User: What is the target, and where does the binder sit?

Target: MYEHPKDPQNIVKLNDFHAHHSFSAIAQVEAYWEGLRQDRLLPKRSDIDPRGIEAALEYAFILERVAPGVARMRIAGSHLSDLMGMEVRGMPITAFLSTESRRRFSDTLEELFSTPAVGTLALRNETGAAEGRMVLLPLKSDMGDVTRMLGCFVTKGDIAADPCRFNIEDIQVRPLMAQQPVFDRAPQPPVADAPKAQRPVRQQCTDGGSVPYLRLVKSDS

Starting nanobody: QVQLVESGGGLVQAGGSLRLSCAASGRTFSRYAMGWFRRAPGKEREFVATIIASGRSTFYTDSVKGRFTISRDHAKNTVSLQMNSLRPEDTAVYYCAASEENLFAFRARYFDYWGQGTRVTVSA

Predicted starting complex, target first:
């Protein structure tokens, strides 16, 4: 009759369940990317259609490799700008990493481009109050080389300050292999659209990506 | 790099129609997401419509949904905006724009190439 497990065990399991639901955008972006590549080694940057990841758009970004282990954001959703408290276009993705995690992240990033491979990262902010999940999915550039990446970065928990920086808790690297004709393996079906979920409004690291540096504001003269 | 030239603007009565065209020069037209933005007198530039590089998906600001249609023609390297049921609040300078990324192709700051604009005036 001693079946009262402590509430901490139940709370931990419930927190784990909620964390998995909060990161559904990661799964949607990865499944979308897999459906795009079909039989190819990886998709082209130009194949990306925002309708395919509509529920995850605020968490998504595109990287451009500019040097070994160095990639900058060509475009990024509002969640990333909120975490930094400013516009993030042109920033290296390592701006989100703590000083102690940057070398490991950069080495991983170069491996993802060169293999090529999918990267999945578990992250935690420097205070420990927020967890993050990131997926990094290689793309071919318009020139055919592997110098672009579709990413998705979701956080859960309390963000106390901007800029928000994260330590790496885990990295998983999955090398890619081109799909074979059907006689050698089963076809990989396209991922069906998930039902739209309400995207939560996270507590801001910033009030906001309204700090302007506009490239083209004055194009109408 | 791409150069963009708008045409088709003018004066039109409320309820009327107008078709804007944007001619793109450059060998890589098919790689760009294309959009129309507008600036009304005394206001900031706002998003009107975008079509992604493949032509498969289009996006519209809410005030023009059902009235405006964006389309692209890869053979002619043009993007067009058919504007029906025009209202006085549609009065603006309309700009054609191009972006190298499909993602977020509804925000002006993500478009790197812009035309000079064509004026549309809708009279009451």
């Amino acid at each position: 009759m001693y079946e009262h497990p402590k509430d901490p065990q139940n709370i931990v399991k419930l927190n784990d369940f909620h964390a998995h639901h909060s990161f559904s955008a990661i799964a949607q972006v990865e499944a979308y990317w897999e459906g795009l590549r079909q039989d190819r080694l990886l998709p082209k940057r130009s194949d990306i259609d925002p309708r395919g990841i509509e529920a995850a758009l605020e968490y998504a970004f595109i990287l451009e490799r500019v040097a070994p282990g160095v990639a900058r954001m060509r475009i990024a959703g509002s969640h990333l700008s909120d975490l930094m408290g400013m516009e993030v276009r042109g920033m290296p993705i390592t701006a989100f990493l703590s000083t102690e995690s940057r070398r490991r992240f950069s080495d991983t990033l170069e491996e993802l481009f060169s293999t090529p491979a999918v990267g999945t990262l578990a992250l935690r902010n420097e205070t420990g109050a927020a967890e993050g999940r990131m997926v990094l999915l290689p793309l071919k550039s318009d020139m055919g080389d592997v110098t672009r990446m579709l990413g998705c970065f979701v956080t859960k928990g309390d963000i106390a300050a901007d800029p928000c920086r994260f330590n790496i808790e885990d990295i998983q690297v999955r090398p890619l292999m081109a799909q074979q004709p059907v006689f050698d393996r089963a076809p990989q079906p396209p991922v069906a659209d998930a039902p739209k979920a309400q995207r939560p409004v996270r507590q801001q690291c910033t009030d906001g990506g309204s700090v302007p540096y506009l490239r083209l504001v004055k194009s109408d003269s | 790099q791409v150069q963009l030239v708008e045409s088709g603007g003018g004066l039109v009565q409320a309820g009327g129609s107008l078709r804007l065209s944007c001619a793109a020069s450059g060998r890589t037209f098919s790689r760009y997401a294309m959009g129309w933005f507008r600036r009304a007198p005394g206001k900031e530039r706002e998003f009107v419509a975008t079509i992604i590089a493949s032509g498969r998906s289009t996006f519209y600001t809410d005030s023009v949904k059902g009235r405006f249609t964006i389309s692209r023609d890869h053979a002619k390297n043009t993007v067009s905006l058919q504007m029906n049921s025009l209202r006085p609040e549609d009065t603006a300078v309309y700009y054609c724009a191009a972006s190298e990324e499909n993602l977020f192709a509804f925000r002006a700051r993500y478009f790197d190439y812009w035309g000079q604009g064509t004026r549309v005036t809708v009279s009451a």

Model: It is a PAS domain-containing protein from Sulfitobacter. The site mixes basic residues, including Arg45, Arg74 and Arg89, with acidic Asp49 and Glu87 and a hydrophobic patch around Leu57, Ile62 and Ile75. All structures and binding effects here come from computation, not measurement. Numbering runs sequentially along each chain.

User: Binder Glu101 salt-bridges target Arg45 and Arg74, and binder Tyr110 hydrogen-bonds to the target's Ala76 backbone. How do Glu101 to Tyr and Tyr110 to Phe affect the bound state?

Model: It is predicted to be greatly destabilised, and no reliable pose emerges. Removing an acid from between arginines is a plausible cause, though the edits are not separated.

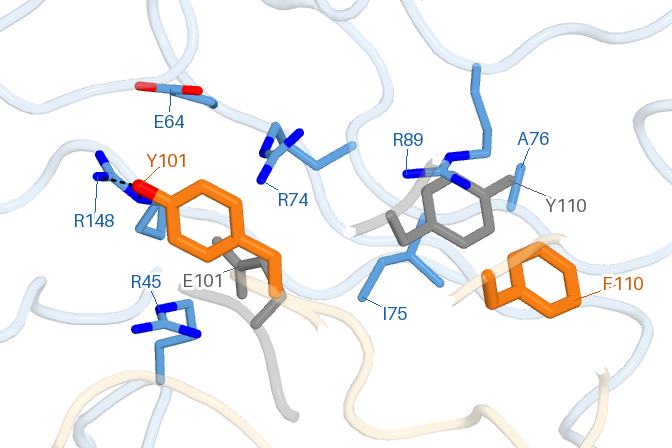
Glu101 to Tyr and Tyr110 to Phe near target Arg45, Arg74 and Ala76, with old side chains gray, new ones orange and target residues blue. Throughout, dashed lines are the polar contacts of just the one model drawn; a bond that most other predictions lack is treated as absent in the text.

User: Binder Thr58 and Glu100 bond through their backbones to target Arg51 and Arg45 respectively, and Glu100 salt-bridges target Arg74. Can Thr58 to Glu with Glu100 to Tyr out-bind the running best?

Model: No, it is predicted to fall far short, without a dependable pose. Again, the basic patch may miss an acid.

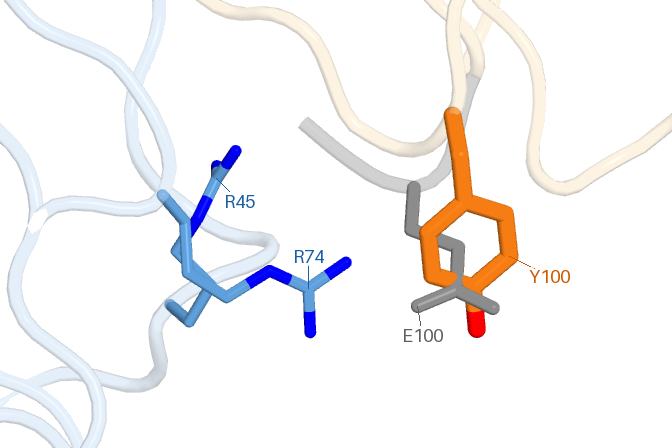
Glu100 to Tyr beside target Arg45 and Arg74.

User: Binder Ser57 hydrogen-bonds to target Asp49. How does Ser57 to Arg fare with Glu100 to Asp?

Model: Far worse in the predictions, with its placement uncertain. Aspartate keeps the charge but may lack reach, or arginine may crowd the space beside target Arg51.

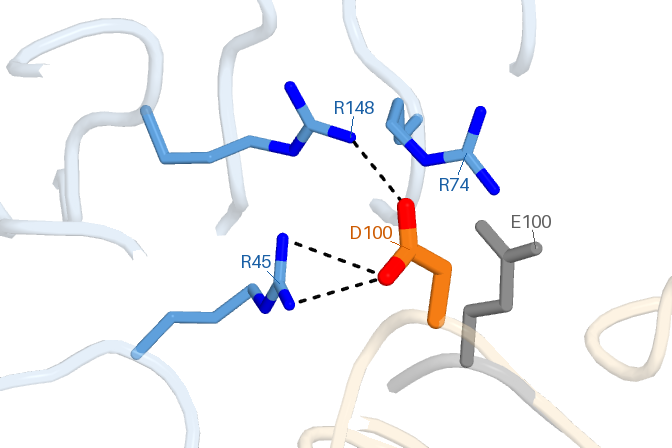
Glu100 to Asp beside target Arg45, Arg74 and Arg148.

User: Binder Arg31 rests against target Asp142, and binder Arg109 salt-bridges target Glu87. What is the impact of Arg31 to Phe and Arg109 to Val?

Model: The modelled bound state is about as stable, so the start remains the running best. Phe31 still touches target Asp142, and the new residues' backbones bond to target Arg45 and Arg89. The Glu87 bridge goes, as does binder Glu101's bridge to target Arg45, so gains and losses may cancel.

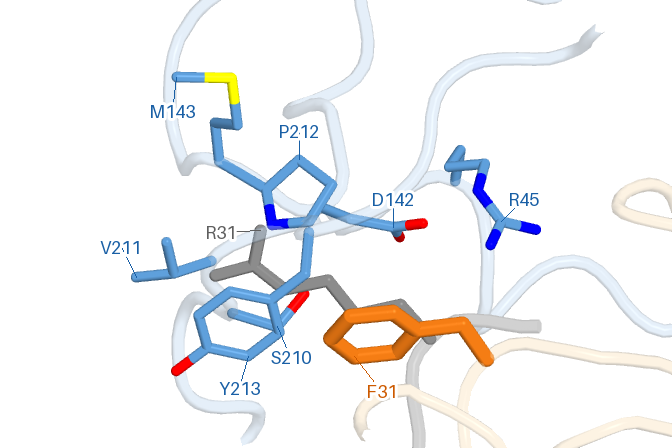
Arg31 to Phe near target Arg45 and Asp142.

User: Binder Asn102 hydrogen-bonds to the target backbone at Ser46 and Ile48, while binder Phe104 lies against target Leu57, Ile75, Ala76 and Gly77. Can Asn102 to Met with Phe104 to Tyr bind more tightly?

Model: No, predicted binding is far weaker, with no trustworthy pose. Methionine cannot replace those hydrogen bonds, and tyrosine's hydroxyl may fit the patch poorly.

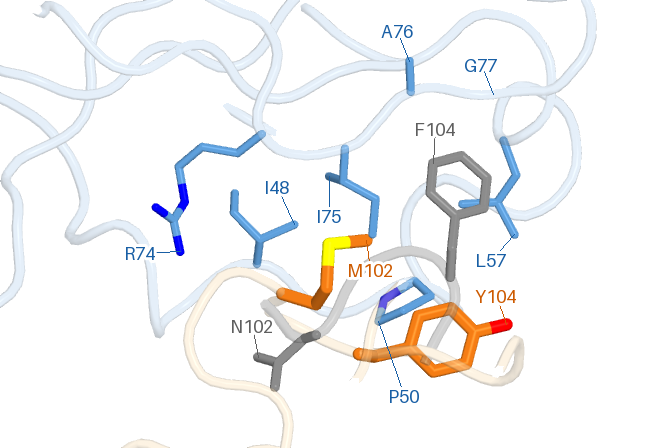
Asn102 to Met and Phe104 to Tyr, laid onto the earlier pose, near target Ile48, Leu57 and Ile75.

User: Binder Phe106 has no steady target contact. How does Phe106 to Asp fare with Arg31 to Asp, beside target Asp142?

Model: It is predicted to fare better and becomes the running best. Asp31 salt-bridges target Lys44 and bonds through its backbone to target Arg45, despite Asp142's like charge. In the shifted pose, binder Glu100 and Glu101 gain bridges to target Arg148, and binder Asp112 to target Arg74, though Glu101 loses Arg45. Asp106 finds no steady partner. Better charge matching probably helps.

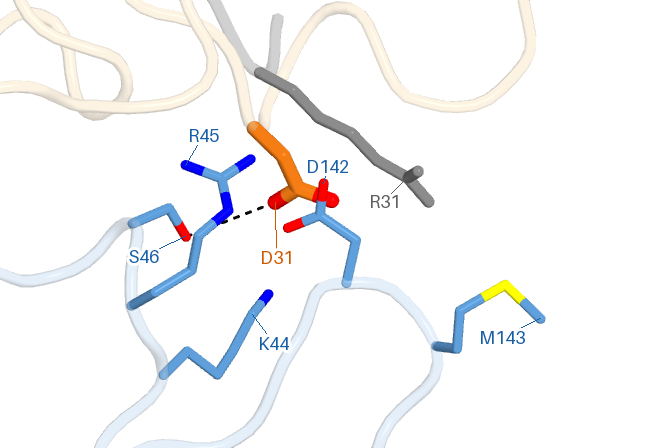
Arg31 to Asp among target Lys44, Arg45 and Asp142.

User: Neither binder Ser30 nor Ala108 steadily touches the target. What do Ser30 to Asp and Ala108 to Pro do to the bound state?

Model: It is computed to be stabilised, and both edits carry forward. The pose moves, but neither residue gains a steady contact to explain the result. Proline might stiffen CDR3.

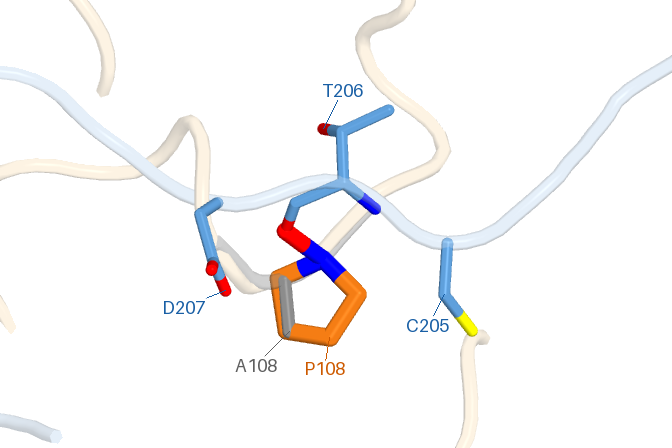
Ala108 to Pro near target Cys205, Thr206 and Asp207, with the old binder laid onto the new pose.

User: Binder Thr58 bonds to target Arg51, and binder Arg109 now engages target Glu87 and Arg89. Can Thr58 to Gln with Arg109 to Lys out-bind the running best?

Model: No, the predictions roughly tie, and neither edit is kept. Those contacts persist, probably because backbone bonds tolerate different side chains and lysine preserves the charge.

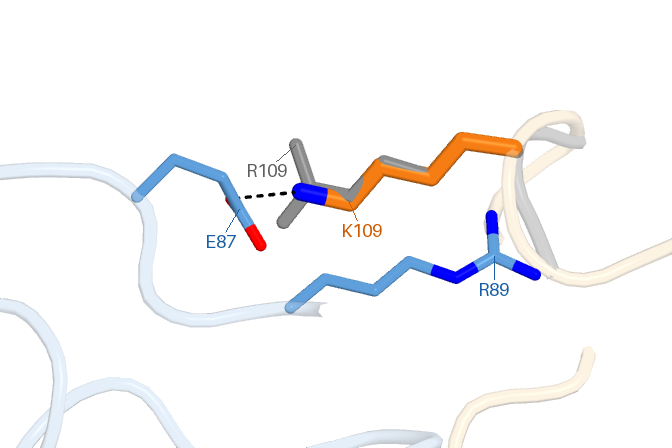
Arg109 to Lys near target Glu87 and Arg89, with the old binder laid onto the new pose.

User: Binder Ile52 sits against target Asp49 and Pro50, while binder Pro108 lacks a steady partner. How do Ile52 to Phe and Pro108 to Ala fare?

Model: Far worse, by prediction. Phe52 touches only target Pro50. Binder Ser54 gains a bond to target Asp49, but binder Asp31, Asn102 and Leu103 lose contacts with target Lys44, Ile48 and Pro50 respectively. The ring may displace the binder, and losing proline may loosen CDR3.

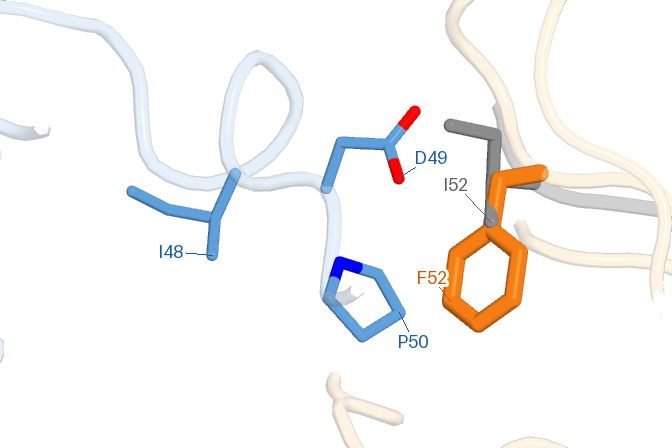
Ile52 to Phe beside target Ile48, Asp49 and Pro50.

User: Binder Arg109 pairs with target Glu87, and binder Phe111 makes no lasting contact. How do Arg109 to Glu and Phe111 to Met affect the bound state?

Model: It is predicted to be stabilised, making this variant the running best. Glu109 loses the salt bridge but keeps its backbone bond to target Arg89, and Met111 gains no steady contact. The contacts leave the improvement unexplained, though extra negative charge may suit this basic site.

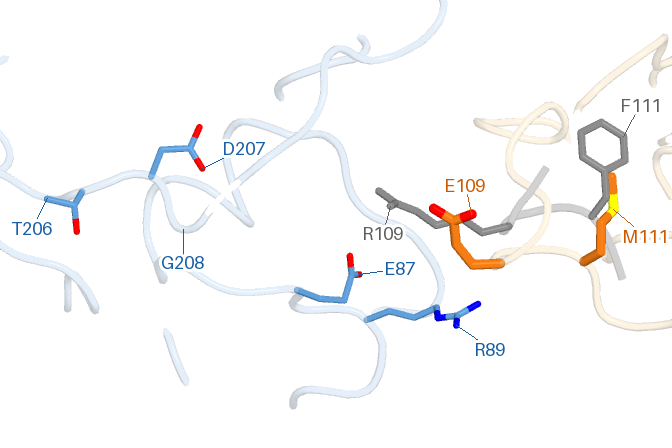
Arg109 to Glu and Phe111 to Met near target Glu87 and Arg89.

User: Binder Asp31 bonds to target Lys44, Arg45 and Ser46, and binder Phe104 covers the hydrophobic patch. Can Asp31 to Asn with Phe104 to Ile bind more tightly?

Model: No, its computed binding falls far short. Asn31 hydrogen-bonds to target Asp142 but loses the Lys44 bridge, and Ile104 reaches only target Ile75. Lost charge and reduced packing could both matter.

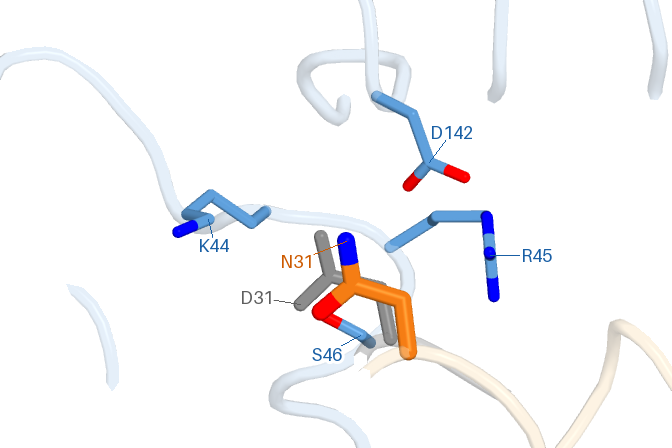
Asp31 to Asn among target Lys44, Ser46 and Asp142.

User: Binder Ile52 touches target Asp49, and binder Phe59 rests on target Pro50, Arg51 and Leu216. How do Ile52 to Arg and Phe59 to Val fare?

Model: They are predicted to fare far worse, with no convincing pose. Valine probably covers too little surface, while arginine may be too bulky.

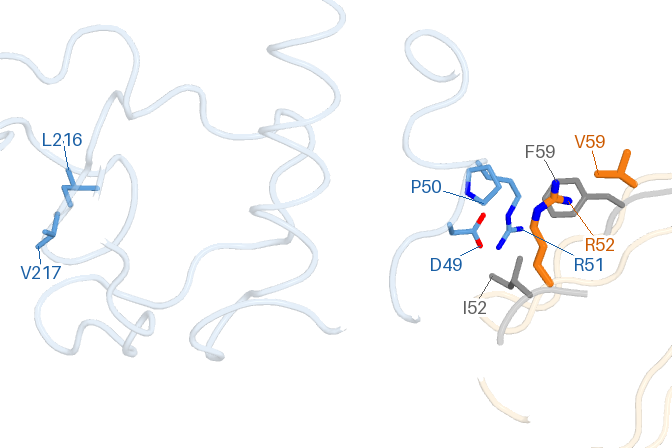
Ile52 to Arg and Phe59 to Val near target Asp49, Pro50 and Arg51.

User: Binder Phe104 and Tyr110 both touch target Ile75 and Ala76. What is the impact of Phe104 to Tyr and Tyr110 to Phe?

Model: The modelled bound state is strongly destabilised. Tyr104 keeps its packing and bonds to the target backbone at Leu57, Ala60 and Gly77. Phe110 loses the Ala76 bond, and binder Glu101 stops packing against target Arg74. The new bonds may not repay the cost of burying a hydroxyl.

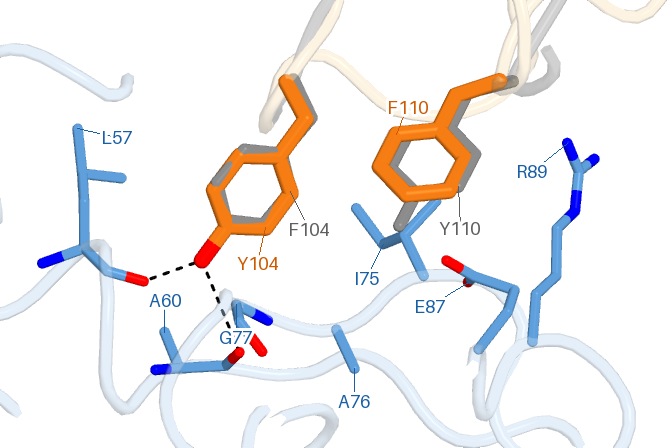
Phe104 to Tyr and Tyr110 to Phe near target Leu57, Ala60, Ile75 and Ala76.

User: Binder Phe59 lies over target Pro50 and Arg51, and binder Phe104 over the hydrophobic patch. Can Phe59 to Tyr with Phe104 to Leu out-bind the running best?

Model: No, it is predicted to fall short. Tyr59 adds hydrogen bonds to target Asp49 and Arg51 but leaves Leu216, and Leu104 touches only target Ile75. Like isoleucine, leucine seems unable to match the ring's reach.

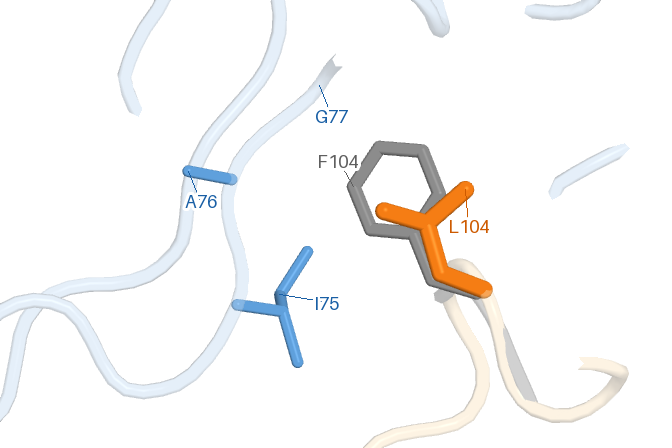
Phe104 to Leu near target Ile75, Ala76 and Gly77, with the old binder laid onto the new pose.

User: Binder Asp106 now touches target Leu216, and binder Tyr110 contacts target Ile75, Ala76 and Arg89. How do Asp106 to Gly and Tyr110 to Ser fare?

Model: About equally in the predictions, so the running best stands. Gly106 has no steady contact, and Ser110 only grazes target Ile75 and Arg89. Tyrosine's contacts may be dispensable, unless glycine compensates.

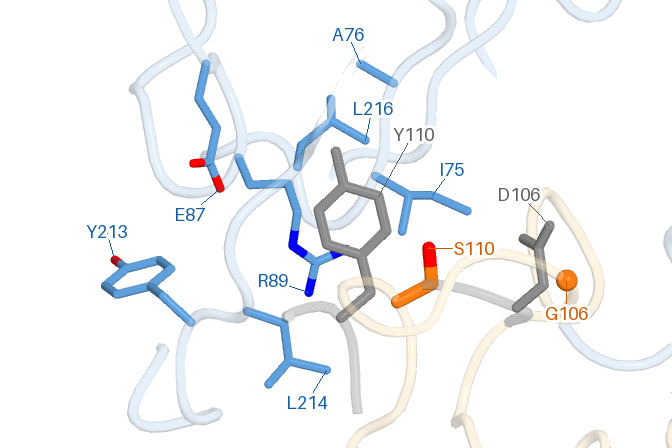
Asp106 to Gly and Tyr110 to Ser near target Ile75, Arg89 and Leu216.

User: Which variant is best overall?

Model: The one carrying Ser30 to Asp, Arg31 to Asp, Phe106 to Asp, Ala108 to Pro, Arg109 to Glu and Phe111 to Met. Its predicted binding is far better than the start's, with a confidently modelled interface.

Final design: QVQLVESGGGLVQAGGSLRLSCAASGRTFDDYAMGWFRRAPGKEREFVATIIASGRSTFYTDSVKGRFTISRDHAKNTVSLQMNSLRPEDTAVYYCAASEENLFADRPEYMDYWGQGTRVTVSA

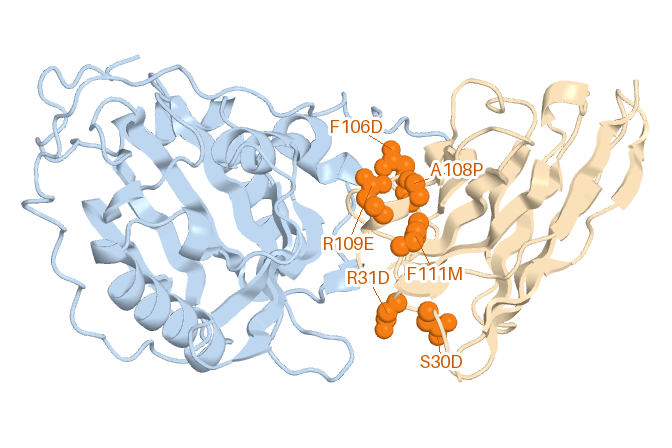
The final complex, with the target pale blue, the binder pale orange and side chains that differ from the start as orange spheres.

User: What does this target want from a binder?

Model: The predictions favor acids at binder positions 31, 100, 101 and 112, facing target Lys44, Arg74 and Arg148. Binder Asn102 supplies an amide to bond with the target backbone, while Leu103 and Phe104 cover the hydrophobic patch. In CDR2, aliphatic Ile52, small polar Ser57 and aromatic Phe59 meet the target from Asp49 to Arg51. Binder position 109 appears tolerant.

Because the edits come in pairs, individual preferences are inferences. Still, the predictions argue against replacing Glu100, Glu101 or Asn102, enlarging Ile52 or Ser57, shrinking Phe59, or exchanging Phe104 for an aliphatic residue or tyrosine, even when that adds hydrogen bonds.